Client: The target is the 30S ribosome-binding factor RbfA: MISFRMQRINRELLREISILLQSEIKDERARKAVLIEVDCSRDLSHAKVYYTTLRREDRDEVQKGLEKASKLIRAILGKQMHLRQIPELRFEYDVVEEKARKLEAVLDSIKFTEDERKEGSEKNQ

The starting nanobody, numbered sequentially along its chain, is: QVQLQESGGGLVQPGGSLRLSCAASGTDFSSYQLGWYRQAPGKERELVASISYGGRANYAESVEGRFTISRDNVKNTLYLQMNSLKPEDTAMYYCRDFINQSWGQGTQVTVSS

Predicted structure:
Amino acid sequence: MISFRMQRINRELLREISILLQSEIKDERARKAVLIEVDCSRDLSHAKVYYTTLRREDRDEVQKGLEKASKLIRAILGKQMHLRQIPELRFEYDVVEEKARKLEAVLDSIKFTEDERKEGSEKNQ
Amino acid sequence: QVQLQESGGGLVQPGGSLRLSCAASGTDFSSYQLGWYRQAPGKERELVASISYGGRANYAESVEGRFTISRDNVKNTLYLQMNSLKPEDTAMYYCRDFINQSWGQGTQVTVSS
């Protein structure tokens, strides 16, 4: 179960890293990344940063650029964020997760409506 | 929560142009990773363009050189200028705020003679 606090940390990390990639990071490869989601551990030791690219051939170079920039990004976050520690950033390409998220978002809108009805009326089966 | 509303879709002939708009409202638009997706009938939704807070744009191969993404941070509006439209560009177009993970309702673009 992810807490409301962890959801805020994930969103804040996503926002700040996205901004840093465009304002502070000079590696053009890293700047091609489109960040999708951050999943930070509860103890703040590490965070998975999911990203995609507009062009498939850019995947490997973007990964290298992000890894090269990781220490600098972490250092800047440490000066800007009010966290007990800044997690180690692990960048992962999100082709499969993006497709699953699109389908899940559509299903969640339908499921949310059905769940409201089921919770209020269905008790059998 | 950011609320997104697309507009500007329509029917156009091959080679024509359209300009899509996406208005954002509701909350702080400080998230600046925005994008346009499209979904053709029977296909998965695909990212076709993205733009950062600083205006850096990226494009899918299929639209590079024909589409231009831009943003107006004062009006909280995202744009997609689509030129040299082809029948394969026919799709429902959605804007997305990646930071708030929000979608619009979509606007239909149909390219047909």

How does it sit?

Consultant: Both the complexes and the binding outcomes here are computed, not measured. The binder's CDR3 rests against target helix residues R11, L14 and R15 and strand residues V34 and I36. CDR1 reaches S18 and V34, CDR2 meets Q22 and E28, and the framework lies against loop residues L54 and R55.

Client: What about Q33E? In CDR1, the binder's Q33 hydrogen-bonds to target S18 and rests against V34.

Consultant: Predicted affinity is lower, so the start remains the running best. The mutant has no reliable pose. Glutamate keeps the shape but adds a charge, probably costly to bury beside nonpolar V34.

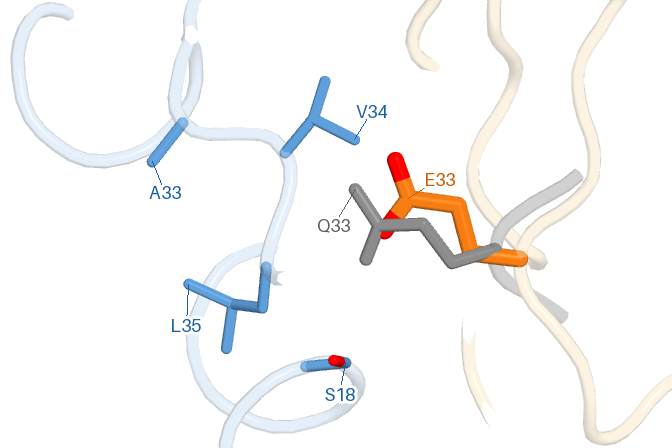
Q33E overlaid on the earlier pose near target S18 and V34, with the old side chain gray, the new one orange and target residues blue. These views use one predicted model apiece and draw its polar contacts as dashes; the text counts only contacts that most of the models share.

Client: And F98L, in CDR3, where the ring lies against target V34 and I36?

Consultant: A predicted loss, with no dependable placement. Leucine is hydrophobic too, but may cover this strand less well than a broad, flat ring.

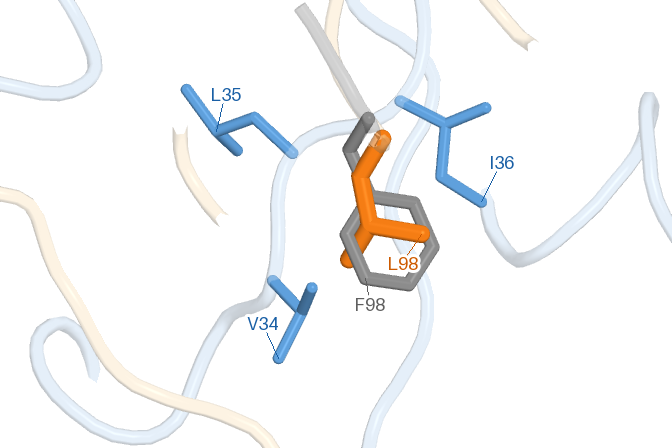
F98L beside target V34, L35 and I36.

Client: How does S30G/S31D/S52I/I99R fare? The CDR1 serines have no lasting contacts, S52 in CDR2 meets target Q22, and I99 in CDR3 touches R11, L14 and R15.

Consultant: Predicted affinity falls, and the pose is uncertain. An arginine facing target R11 and R15 could be repelled, but no substitution is isolated.

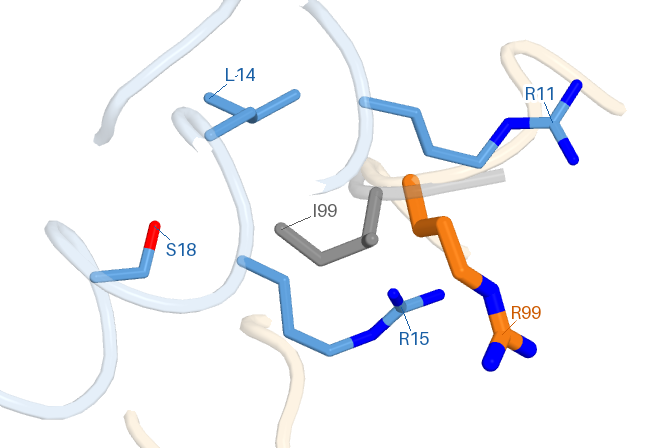
I99R overlaid on the earlier pose near target R11, L14 and R15.

Client: What of R56T? This CDR2 arginine hydrogen-bonds to target Q22 and forms a salt bridge with E28, close to R31.

Consultant: It gives a large predicted gain and becomes the running best. T56 only grazes Q22. Relief from repulsion by R31 may contribute, though with a hydrogen bond and salt bridge gone, the contacts do not fully explain it.

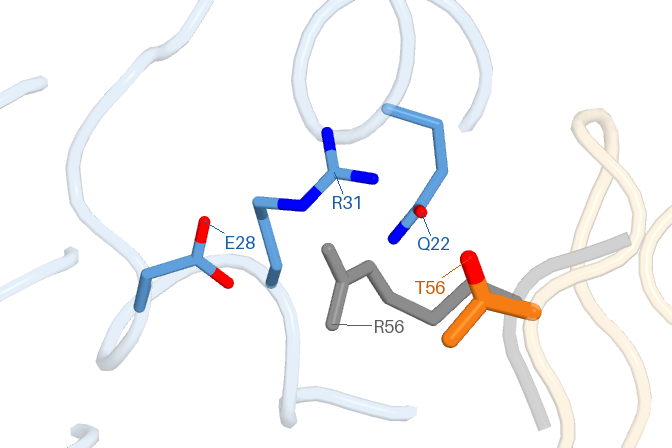
R56T beside target Q22, E28 and R31.

Client: On that background, what does F98Y do to the ring against target V34 and I36?

Consultant: Predicted affinity is far lower, and no convincing pose emerges. Tyrosine adds just a hydroxyl, which may lack room or a polar partner here. Together with F98L, this suggests that both shape and nonpolar character matter.

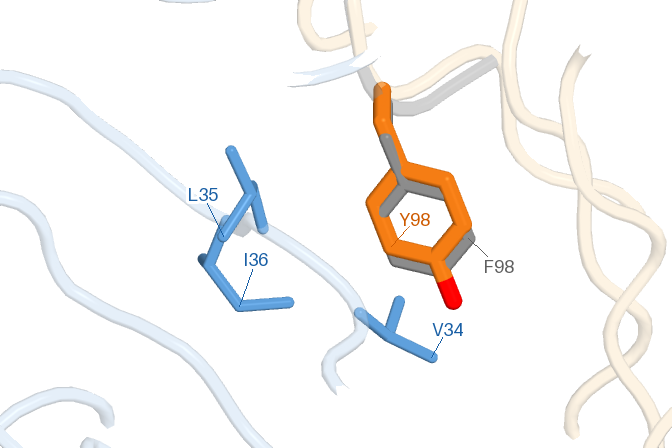
F98Y overlaid on the earlier pose near target V34, L35 and I36.

Client: Consider S50G/S52G/Y53F/I99W. In CDR2, S50 brushes target V34 and L54, S52 hydrogen-bonds to Q22, and Y53 contacts I19. I99 meets L14 and R15.

Consultant: The predicted loss is large, and the binder has no settled position. The glycines may loosen CDR2, or tryptophan may crowd the helix; the effects cannot be separated.

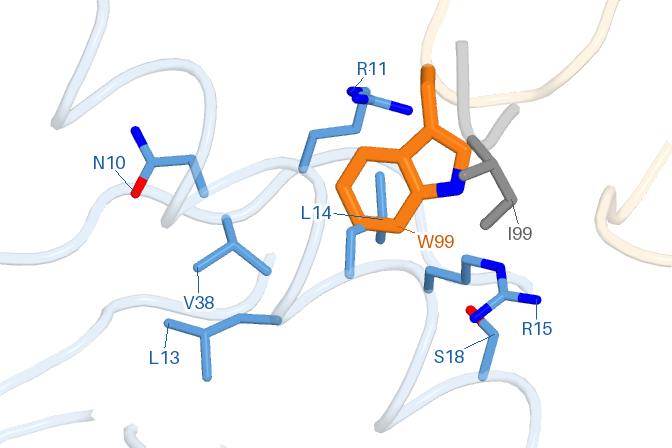
I99W overlaid on the earlier pose near target R11, L14, R15 and S18.

Client: And Y53L alone, replacing the ring that touches target I19?

Consultant: Predicted affinity drops. L53 makes no lasting contact, and the binder also loses S52's hydrogen bond to Q22 and L47's contact with V34. The shorter side chain probably leaves CDR2 less well supported in this design.

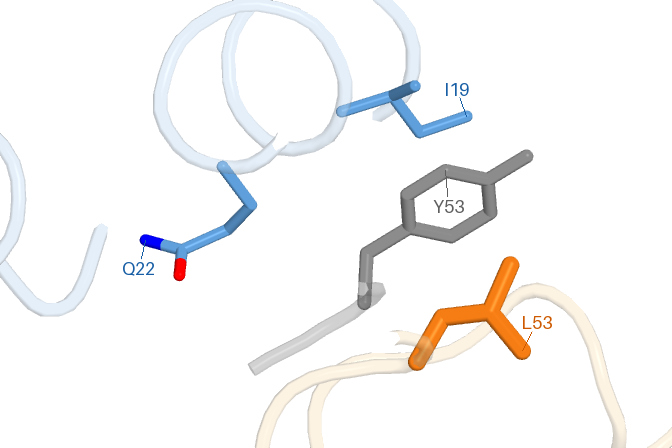
Y53L beside target I19 and Q22.

Client: What happens with S50P, where serine only skims target V34 and L54?

Consultant: There is a predicted loss. Proline sits more closely against both, but the binder's Q33 loses V34 and S52 loses Q22 altogether. A constrained backbone may buy local contact at its neighbours' expense.

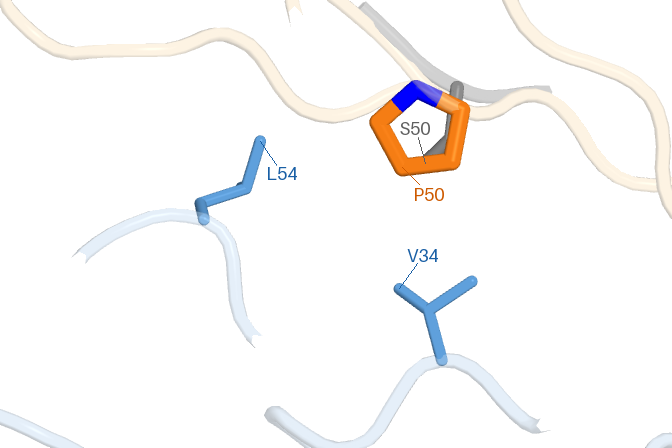
S50P near target V34 and L54, with the old binder overlaid on the new pose.

Client: How about Q33E with T56 in place? Q33 now contacts target V34 without the hydrogen bond to S18.

Consultant: Predicted affinity is much lower, with no trustworthy pose. Since that hydrogen bond is already absent, an unwelcome charge is the likelier cause.

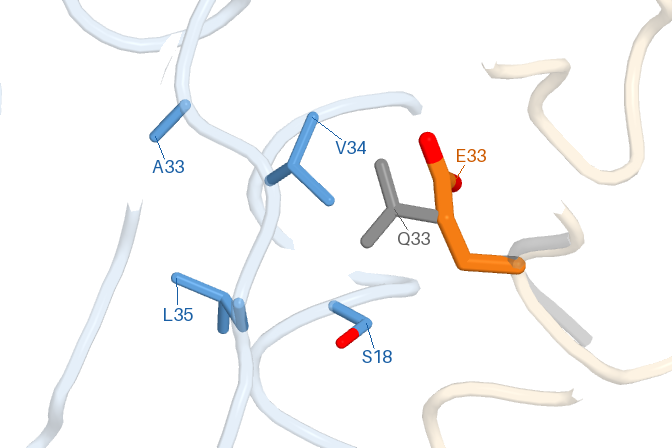
Q33E overlaid on the earlier pose near target S18, V34 and L35.

Client: What does N58Q do? This CDR2 asparagine rests against target L54.

Consultant: Predicted affinity is higher, making this the running best. Q58 keeps L54, adds contact with K32 and hydrogen-bonds to its backbone, although the binder's L47 loses V34. The extra methylene apparently lets the amide reach a new partner.

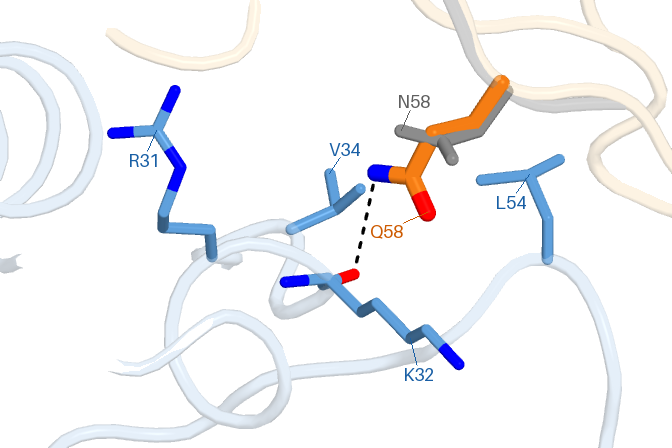
N58Q beside target K32, V34 and L54.

Client: And F29E/S52T/Y53L/T56R? S52 touches target Q22, while F29 in CDR1, Y53 and T56 have no lasting contacts at this point.

Consultant: This is a predicted gain, and all four substitutions carry into the running best. T52 keeps Q22, and R56 regains its hydrogen bond to Q22 and salt bridge with E28, still near R31. E29 and L53 stay out of contact. Elsewhere, the binder's Y32 gains S18 and Q22, and R96 gains I36.

Broader contact may account for it, but no single substitution can take the credit. Removing R56 and introducing L53 now look less straightforward: their effects may depend on the surrounding residues.

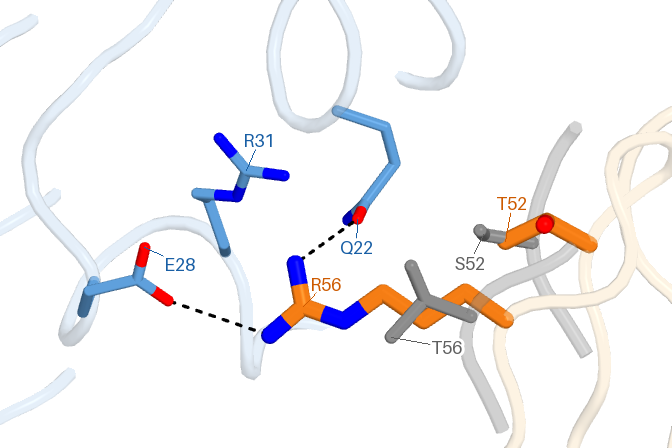
T56R and S52T beside target Q22, E28 and R31.

Client: What about Y32W/R56A/F98L/I99L? In CDR1, Y32 lies against target S18, I19 and Q22. R56 engages Q22 and E28, F98 covers V34 and I36, and I99 touches R15.

Consultant: Predicted affinity falls sharply. W32 keeps those contacts and hydrogen-bonds to the S18 backbone, and L99 meets R11 and R15, but A56 loses contact and L98 only brushes its surroundings. The binder's L47 gains V34, while Q33 loses V34, E61 loses R55 and R96 loses I36. Poorer coverage of the strand would fit the earlier F98L result, though the cause is not isolated.

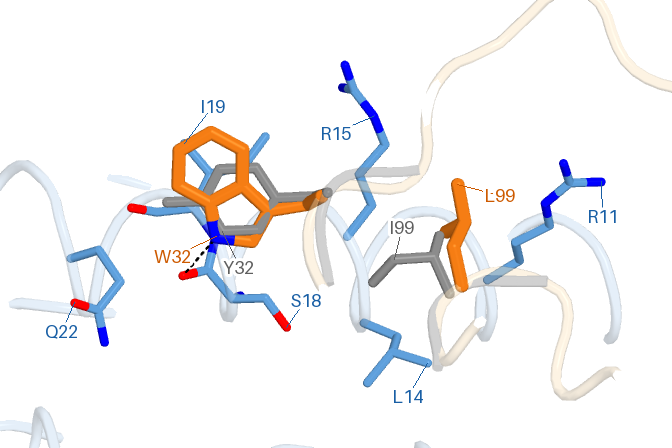
Y32W and I99L near target R11, R15, S18, I19 and Q22, with the old binder overlaid on the new pose.

Client: And I99R by itself, where isoleucine rests against target R15?

Consultant: A large predicted loss, with no credible pose. This time the substitution is isolated, and a positive charge beside target R11 and R15 is the likely problem.

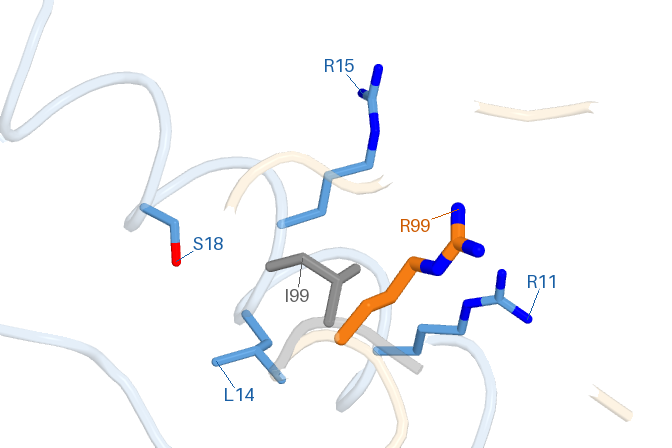
I99R overlaid on the earlier pose near target R11, L14, R15 and S18.

Client: How does Y32N/Y59F/F98L/Q101P fare? Y32 contacts target S18, I19 and Q22, Y59 in CDR2 skims L54 and R55, and F98 covers V34 and I36. In CDR3, Q101 touches L14 and hydrogen-bonds to the I36 backbone.

Consultant: Predicted affinity is far lower, and placement is unreliable. Two contacting rings disappear, and proline cannot donate a hydrogen bond. Any of these could contribute.

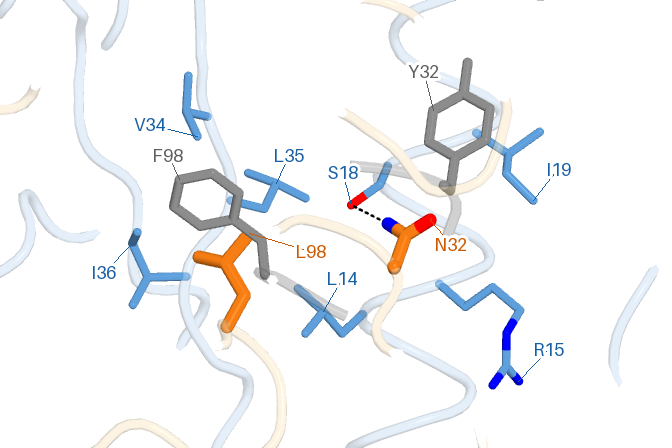
Y32N and F98L near target S18, I19, V34 and I36.

Client: What does Q33E do in the present running best, where Q33 still meets target V34?

Consultant: It brings a large predicted loss and again no reliable pose. The consistency across backgrounds suggests that this spot tolerates a neutral amide much better than a carboxylate.

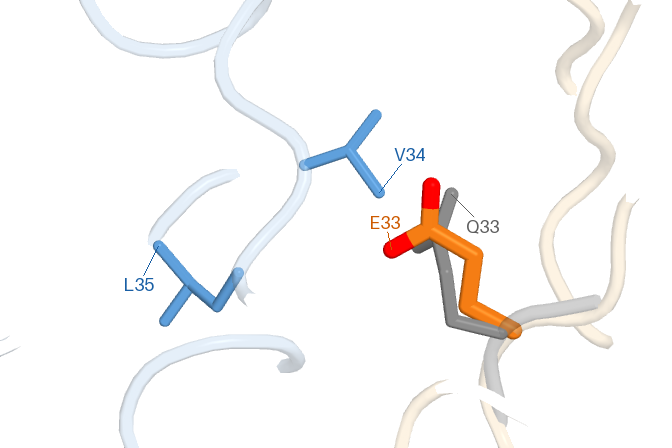
Q33E overlaid on the earlier pose near target V34 and L35.

Client: And I99Y, at the contact with target R15?

Consultant: Predicted affinity is lower. Y99 keeps R15 and makes a backbone hydrogen bond to R11, and the binder's E44 forms a salt bridge with K102. However, Y32 trades I19 and Q22 for R15. The larger ring may shift the binder along the helix, costing more than the new bonds return.

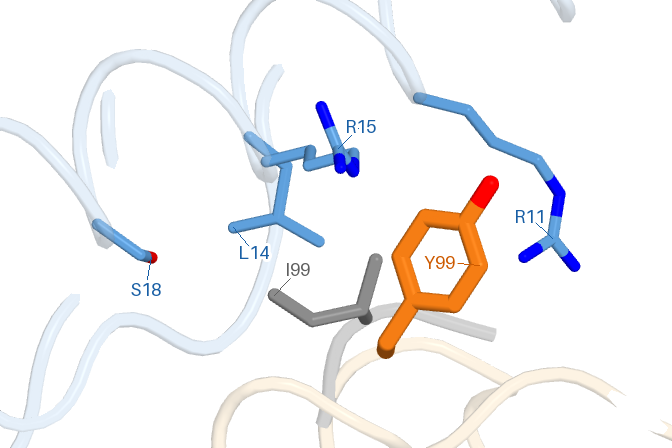
I99Y beside target R11, L14, R15 and S18.

Client: Which design is best overall?

Consultant: The one carrying F29E/S52T/Y53L/N58Q, with R56 restored. Its predicted affinity is far higher than the start's, and its interface is modelled with confidence: QVQLQESGGGLVQPGGSLRLSCAASGTDESSYQLGWYRQAPGKERELVASITLGGRAQYAESVEGRFTISRDNVKNTLYLQMNSLKPEDTAMYYCRDFINQSWGQGTQVTVSS

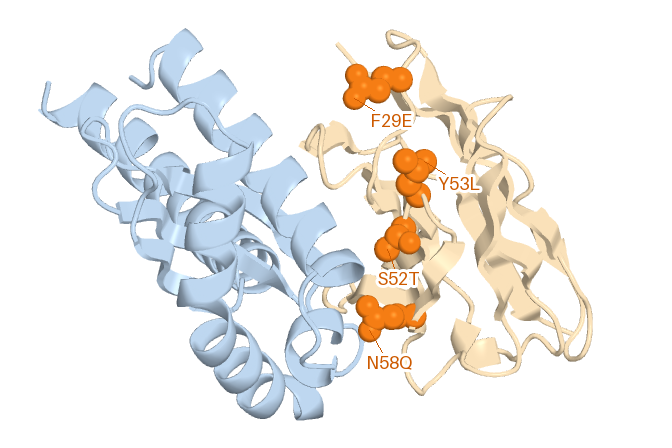
The whole final complex, with the target pale blue, the binder pale orange and side chains that differ from the start as orange spheres.

Client: So what does this target want from a binder?

Consultant: The predictions favor phenylalanine at binder position 98 over target V34 and I36, neutral glutamine at 33 against V34, and compact, hydrophobic isoleucine at 99 beside R15. Glutamine at 58 is favored for reaching the K32 backbone while keeping L54.

The best model also places Y32 along target S18, I19 and Q22, T52 against Q22, and hydrogen bonds from N100 to R11 and from Q101 to the I36 backbone. Framework L47 meets L54, and E64 pairs with R55. None of these is tested singly. Position 56 seems to depend on context: threonine gives a large predicted gain, yet the best design has arginine.

The predictions argue against glutamate at 33, leucine or tyrosine at 98, arginine or tyrosine at 99, and proline at 50. They also caution against adding a local contact at the cost of established ones nearby.